The target was the PTS sugar transporter subunit IIA from Bacillus safensis.

Target sequence: MLNDLLTEQTIKLHQTADTWQEAITKAAQPLLDQNAIKPSYVEAMIQSVHQNGPYIVIAPQVAIPHARPEDGVNKLSMTLMSFKQPISFSKDGKKQVRLVIVLAAIDSMSHLKALKQLTMLLSEEKRTKQLMEAEDLASVQKLIDQFSQV

Starting minibinder sequence: SSDEEEERRIPILKFLKAKLERAREMFDRAKKSDDEDRDELAEELEEDVRELQRLLKEFRPEFTSYKARVAASVARILLNELMDEIEEFRRKNR

Backbone model:
């Protein structure tokens, strides 16, 4: 599953952003380019953080922005974007993020499956750090391929 | 020892995950059903999911390992999403 969703076109490394809104917008851009999501999905992800706080920060340095299928998902899709510098997702500065994984699911089952796979991928602190710090696409793809064969 | 901590935290998270998955399955099935009981089922599921949210919130301070915190964060996301869907379903079918 993950190796089908995370490809050369959806993995972007060493990006920059000044704000968490910009980080989400940049991380979503490959999906917009593929018409996998509508612009309304990006807005929905941002509004969810405004309304609910940075609940999407699931581990140190890692966020999984997402919204509902009806907010504008055309197909199951995902991006992984790393940032050169930490970006604050909270007003108090305690939710710093360098790895943003946008998830767009078309229904509740595909959403659940994708989040379960991401949980397993991100549950090892060493692997998460390797993803965050990777400098080339091949290194990221290798980590994902090794995981996805389980 | 860490074995004792792991045993306590893992069963709680496994319990929450299993109940979440069951509640999701029951709700998705109810949405497709013509059964007259589906509105009552959705009400029961709302209460069940609310209790799971409360349990996760209560035990969250005890999840200190990296793995447990990731799992708890994802479980919270999934519970909140299911609750929102159940609440929306009930409003539309009143």
């Amino acid at each position: 599953m993950l190796n089908d969703l995370l490809t050369e076109q959806t993995i972007k490394l060493h990006q920059t952003a000044d704000t968490w809104q910009e980080a989400i917008t940049k991380a979503a851009q490959p999906l917009l380019d593929q018409n996998a999501i509508k612009p309304s999905y990006v807005e929905a992800m941002i509004q969810s953080v405004h309304q609910n706080g940075p609940y999407i920060v699931i581990a140190p340095q890692v966020a999984i922005p997402h919204a509902r299928p009806e907010d504008g998902v055309n197909k199951l899709s995902m991006t992984l974007m790393s940032f050169k510098q930490p970006i604050s997702f909270s007003k108090d500065g305690k939710k710093q993020v360098r790895l943003v994984i946008v998830l767009a699911a078309i229904d509740s089952m595909s959403h659940l499956k994708a989040l379960k796979q991401l949980t397993m991928l991100l549950s090892e602190e060493k692997r998460t750090k390797q993803l965050m710090e990777a400098e080339d696409l091949a290194s990221v793809q290798k980590l994902i391929d090794q995981f996805s064969q389980v | 020892s860490s074995d004792e901590e792991e045993e306590r935290r893992i069963p709680i998270l496994k319990f929450l995950k299993a109940k979440l998955e069951r509640a999701r399955e029951m709700f998705d099935r109810a949405k497709k059903s013509d059964d007259e009981d589906r509105d009552e089922l959705a009400e029961e599921l709302e209460e069940d999911v609310r209790e799971l949210q409360r349990l996760l919130k209560e035990f969250r301070p005890e999840f200190t390992s990296y793995k447990a915190r990731v799992a708890a964060s994802v479980a919270r996301i999934l519970l909140n999403e299911l609750m929102d869907e159940i609440e929306e379903f009930r409003r539309k079918n009143r």

All the structures and binding effects described here were predicted by computation, and none was measured.

The first mutant combined Y66P and I77R on the binder's third helix. Tyr66 had rested against the target's Ala59, Pro60 and Ser123 to Glu125 and hydrogen-bonded to its Thr128, while Ile77 lay against target Tyr55 and His66. Predicted affinity decreased sharply, and no reliable binding mode emerged. Proline probably removed a broad contact surface and arginine put a charge against aromatic rings, though either could have been responsible.

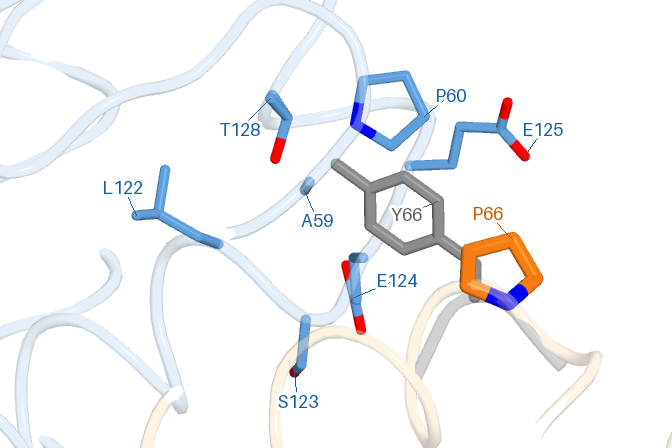
Y66P laid onto the earlier design's pose near target Ala59, Pro60, Leu122 to Glu125 and Thr128, with the old side chain gray, the new one orange and target residues blue. Here and below, any dashes link polar atoms that lie close in one sampled model; the text counts only contacts that most of the models share.

Again from the starting design, Y66L replaced the same ring, and E88D shortened a binder glutamate that formed a salt bridge with target Arg68 but also sat near target Glu70. This was a far poorer predicted binder, with no dependable placement on the target. Leucine may have covered too little surface, or aspartate may have fallen short of the arginine.

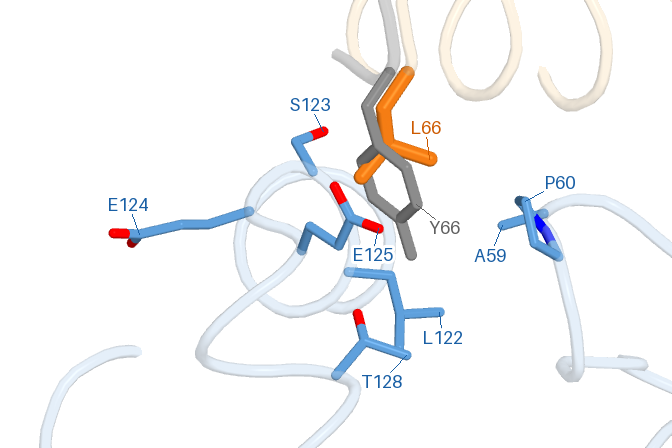
Y66L beside target Ala59, Pro60, Leu122 to Glu125 and Thr128.

Y66M came with E21Q, which neutralized a first-helix glutamate paired with target Lys116. Computed binding went down steeply, leaving the interface unresolved. Losing the charge could have mattered, and although Tyr66 had never been changed alone, the pattern suggested that this binder position preferred an aromatic ring.

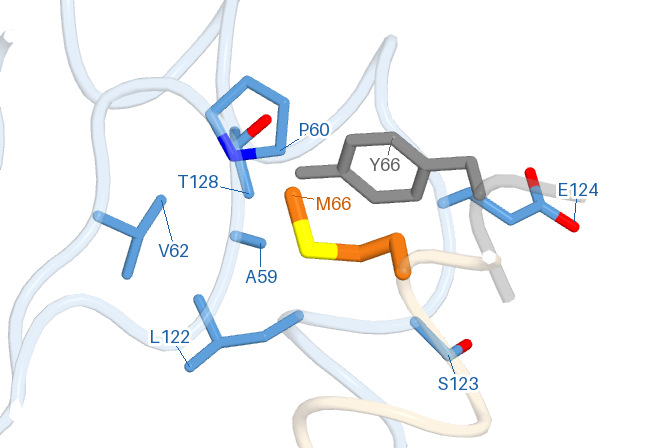
Y66M among target Ala59, Pro60, Val62, Leu122 to Glu124 and Thr128.

The next mutant carried V70N and E81W. Binder Val70 had leaned on target Thr119, and Glu81 had hydrogen-bonded to the target's His66 and His111. The pair was predicted to destabilize the complex severely, and there was no trustworthy pose to inspect. Tryptophan cannot accept hydrogen bonds as a carboxylate does, which seemed a likely cause, but the polar asparagine may also have contributed.

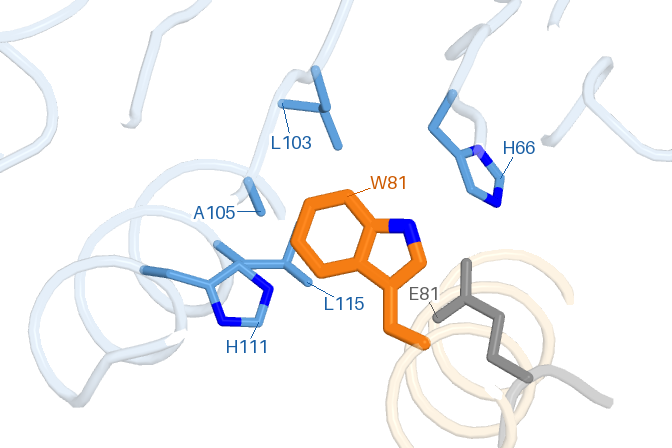
E81W with target His66, Leu103, Ala105, His111 and Leu115.

S73F changed only binder Ser73, which sat against target Ile58 and hydrogen-bonded to its backbone. The mutant underperformed badly in silico and could not be placed with confidence. A phenyl ring offers the backbone no comparable bond and was probably too bulky for so close an approach.

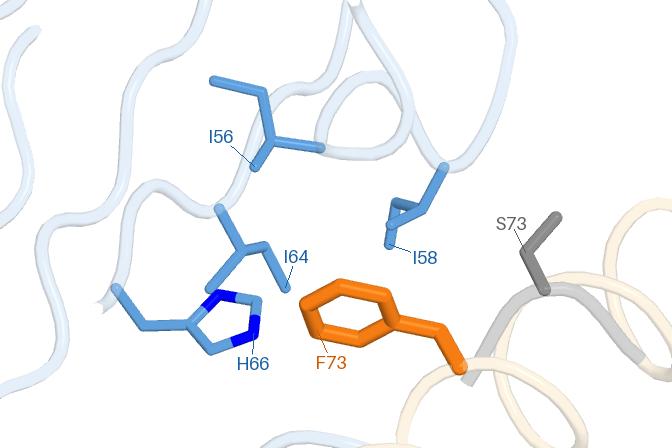
S73F near target Ile56, Ile58, Ile64 and His66.

S73I replaced that serine again, now alongside A71Q at a binder alanine that only grazed target Thr119. Predicted affinity fell far below that of the starting design, still the running best. No convincing complex was modelled, but the result fitted a need for a hydrogen-bonding side chain at position 73, with the glutamine's share unknown.

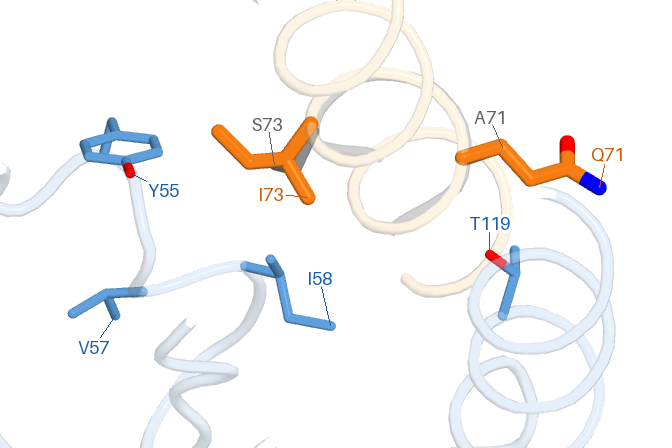
S73I and A71Q laid onto the earlier design's pose, with target Tyr55, Val57, Ile58 and Thr119.

R76Y exchanged binder Arg76, which had donated a hydrogen bond to the backbone of target Tyr55. Computed binding went down. The new ring packed against Tyr55 without that bond, and the salt bridge from binder Glu21 to target Lys116 also disappeared. Aromatic contact apparently did not repay the polar interactions lost.

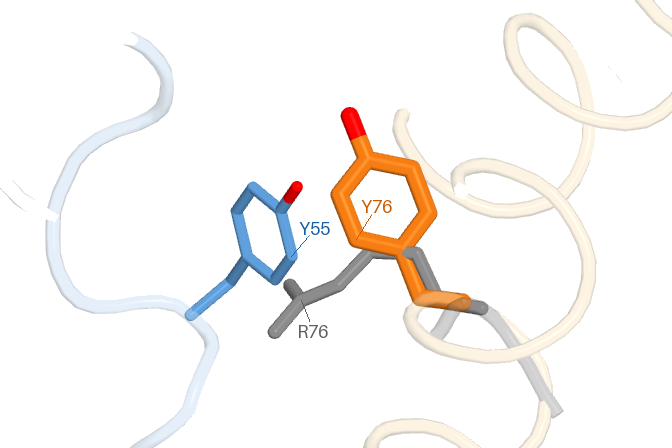
R76Y next to target Tyr55.

A71W put a large ring in place of binder Ala71, with its marginal contact to target Thr119. This mutant outperformed the starting design in silico and became the running best. The contacts did not explain why: tryptophan still only brushed Thr119, and binder Arg24 stopped packing against target Ser108.

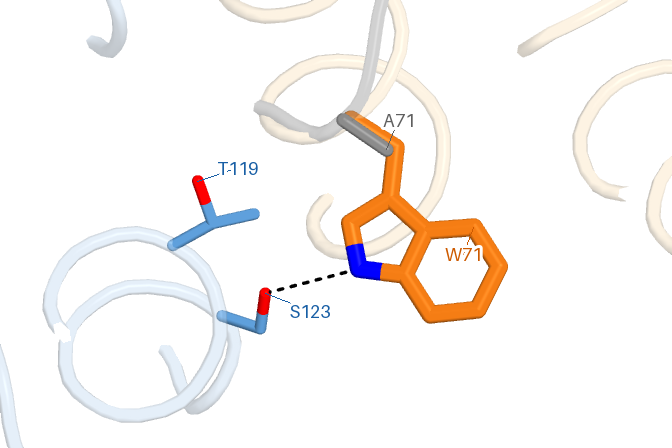
A71W with target Thr119 and Ser123.

On that background, V74I enlarged binder Val74, which lay against target Ile58 and Thr119. The mutation was predicted to destabilize the complex and was dropped. Isoleucine kept the same partners, while binder Glu88 lost its salt bridge to target Arg68. The extra bulk may have shifted how the helix sat.

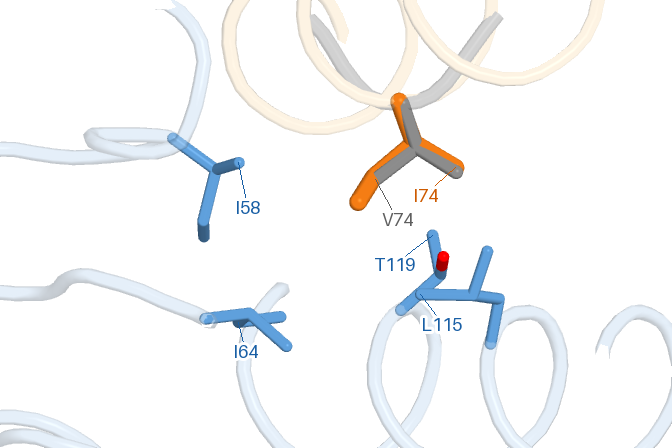
V74I among target Ile58, Ile64, Leu115 and Thr119.

Y66W and L78M followed. In the running best, binder Tyr66 touched target Ser123 to Glu125, and Leu78 met the target's Leu112 and Leu115. Predicted affinity increased, and both mutations were carried forward. Trp66 kept those contacts, reached target Ala59, Pro60 and Thr128, and hydrogen-bonded to the backbone of target Leu122, against which binder Val70 now also packed. Met78 retained the leucine's partners. The indole, with its wider face and NH donor, was the likelier source of the gain, though it was not tested alone.

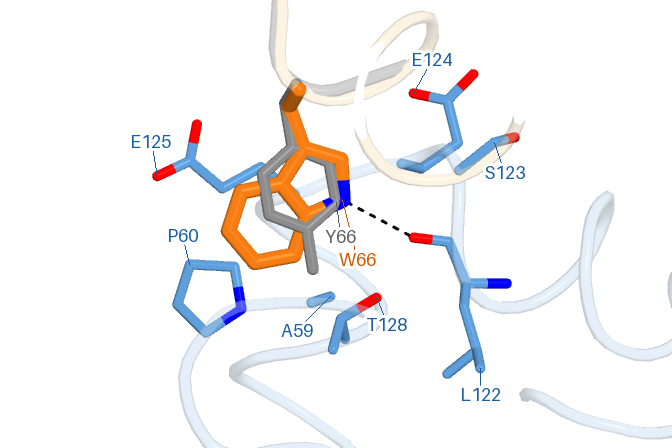
Y66W with target Ala59, Pro60, Leu122 to Glu125 and Thr128.

V74I then reappeared together with I77N. Binder Val74 still touched target Ile58 and Thr119, and Ile77 the target's Tyr55 and His66. The result was a much poorer predicted binder than the running best. Ile74 added a contact with target Leu115, but Asn77 hardly reached target Tyr55 and Ile58. Since V74I alone had cost less on the earlier background, lost hydrophobic packing at position 77 probably deepened the drop.

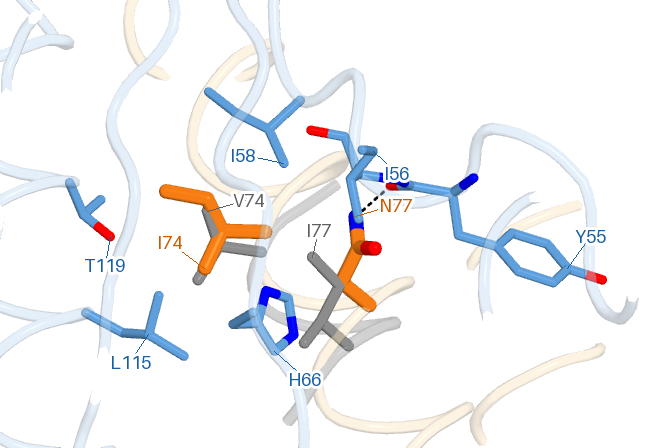
V74I and I77N near target Tyr55, Ile58, His66, Leu115 and Thr119.

I77A, E81S and E85Q altered successive turns of the third helix. Ile77 had packed against target Tyr55 and His66, Glu81 had bonded to target His66 and His111, and Glu85 to target Ser108. Computed binding dropped a long way, and the binder's position became uncertain. Alanine and serine were plausibly too short to maintain the contacts around the histidines, although the three effects could not be separated.

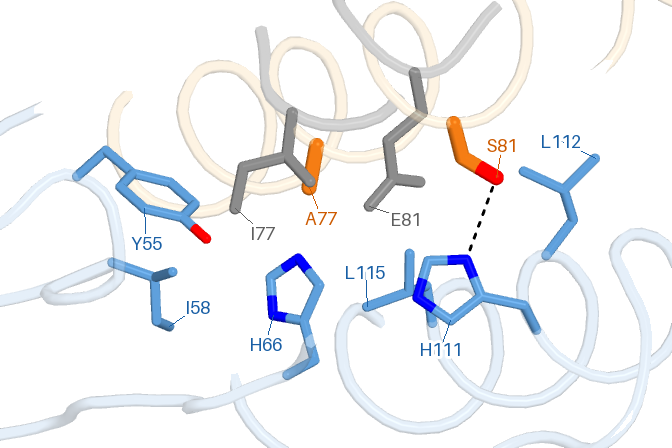
E81S and I77A with target Tyr55, Ile58, His66, His111, Leu112 and Leu115.

K17M and S73N were tried together. Lys17, on the binder's first helix, had no consistent partner, while Ser73 held its hydrogen bond to the backbone of target Ile58. The pair was predicted to stabilize the complex and gave the new running best. Asn73 preserved both the bond and the packing, as a compact polar residue could, and Met17 lightly touched target Lys116 and Thr119. Binder Glu21 gained contact with target Leu112, and binder Arg24 packed against and hydrogen-bonded to target Ser108, although binder Lys67 left target Ser123. Closer engagement of the first helix may have helped, but neither mutation could be credited alone.

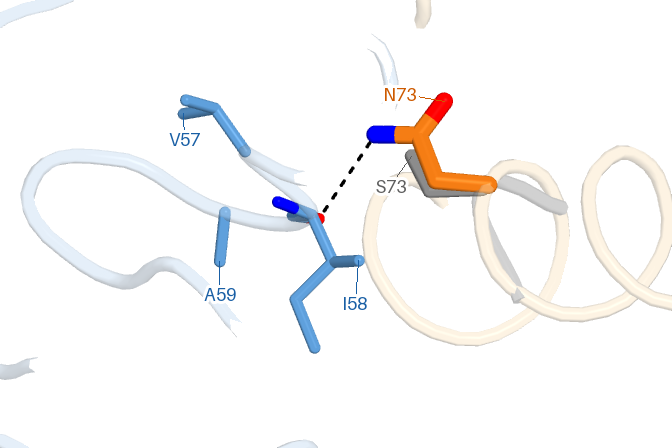
S73N beside target Val57, Ile58 and Ala59.

Next came W71S and E81N. By now binder Trp71 had settled against target Thr119 and Met120, and Glu81 still bridged target His66 and His111. Predicted affinity decreased greatly. Ser71 scarcely met Thr119, and Asn81 bonded only to His66. Among other shifts, binder Lys67 regained target Ser123 but lost a salt bridge to target Glu124. The shorter, neutral amide seemed unable to span the histidines, and removing the ring probably added to the cost.

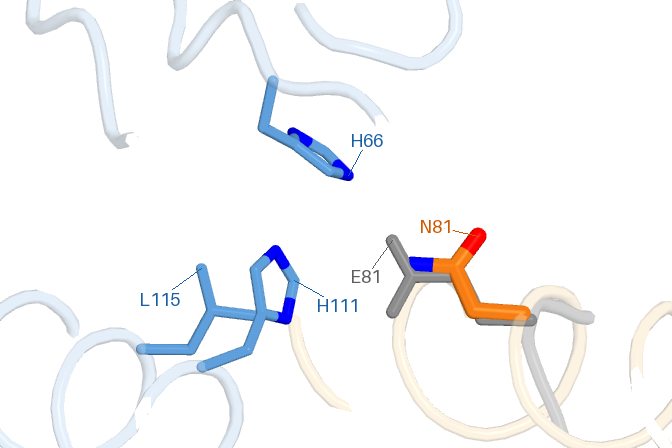
E81N with target His66, His111 and Leu115.

Another mutant combined R24Q, R29A and the reversion M78L. Binder Arg24 had hydrogen-bonded to target Ser108 and touched target Leu112, Arg29 had no lasting contact, and Met78 now packed only against Leu112. Computed binding went up, and all three entered the running best. Gln24 gave up the hydrogen bond but lay across target Ser108, Met109 and Leu112, Leu78 reached both target Leu112 and Leu115, and Ala29 stayed out of the interface. Binder Met17 settled on target Lys116 and binder Glu85 bonded to Ser108, while some packing elsewhere was lost. A better fit along this target helix was a plausible explanation for the combined gain.

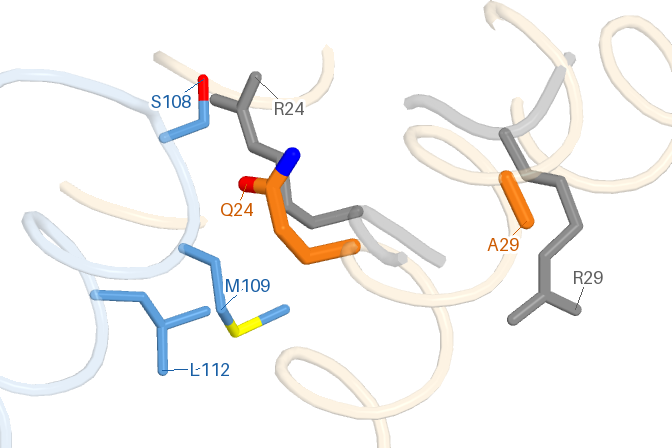
R24Q and R29A with target Ser108, Met109 and Leu112.

Q24N, E25V and E85S changed binder residues facing the same region: Gln24 on target Ser108, Met109 and Leu112, Glu25 on Met109, and Glu85 bonded to Ser108. In silico, the mutant underperformed the running best by a wide margin. Asn24 retained only Leu112, Val25 merely skimmed Met109, and Ser85 had no steady partner. The shorter side chains probably could not reach the start of the target helix, and renewed packing of binder Glu81 against target His111 did not compensate.

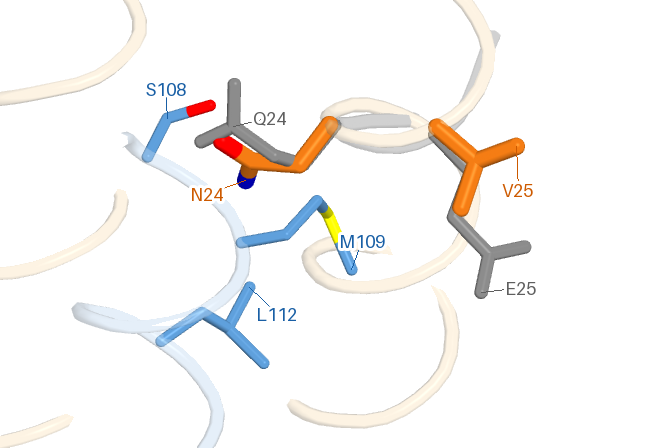
Q24N and E25V with target Ser108, Met109 and Leu112.

The best design overall therefore carried K17M, R24Q, R29A, Y66W, A71W and S73N, with leucine restored at position 78. It was a far better predicted binder than the starting design, and its interface was modelled with confidence.

Final sequence: SSDEEEERRIPILKFLMAKLERAQEMFDAAKKSDDEDRDELAEELEEDVRELQRLLKEFRPEFTSWKARVWANVARILLNELMDEIEEFRRKNR

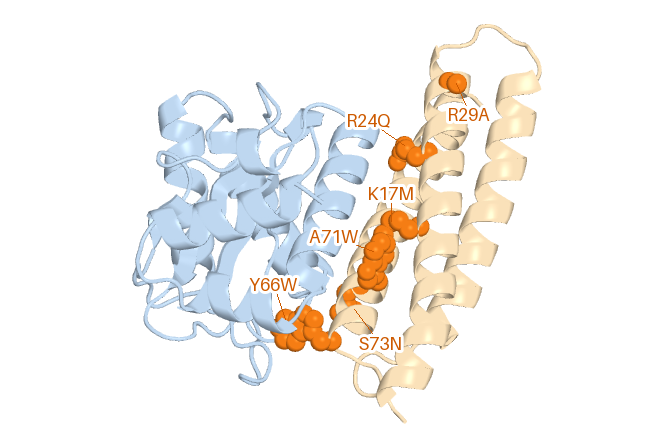
The whole final complex, with the target pale blue, the binder pale orange and side chains that differ from the start as orange spheres.

Against this target, the predictions favored an interface carried mainly by the binder's third helix. They preferred a large aromatic at position 66, especially tryptophan, between target Pro60 and the stretch from Leu122 to Thr128; a compact hydrogen-bonding residue at 73 for the backbone of target Ile58; and glutamate at 81 to span target His66 and His111. Between these, binder Val70, Trp71, Val74, Ile77 and Leu78 supplied hydrophobic packing, while Glu85 and Glu88 met target Ser108 and Arg68. On the first helix, the favored design used Met17 and Glu21 against target Lys116, and side chains at 24 and 25 long enough to reach target Met109. Although many mutations were tested only in combination, the predictions argued against nonaromatic residues at 66, bulky nonpolar ones at 73, enlarging Val74, trading Arg76 for tyrosine, small or polar residues at 77, and shortening the polar side chains that reached the target's histidines and Ser108.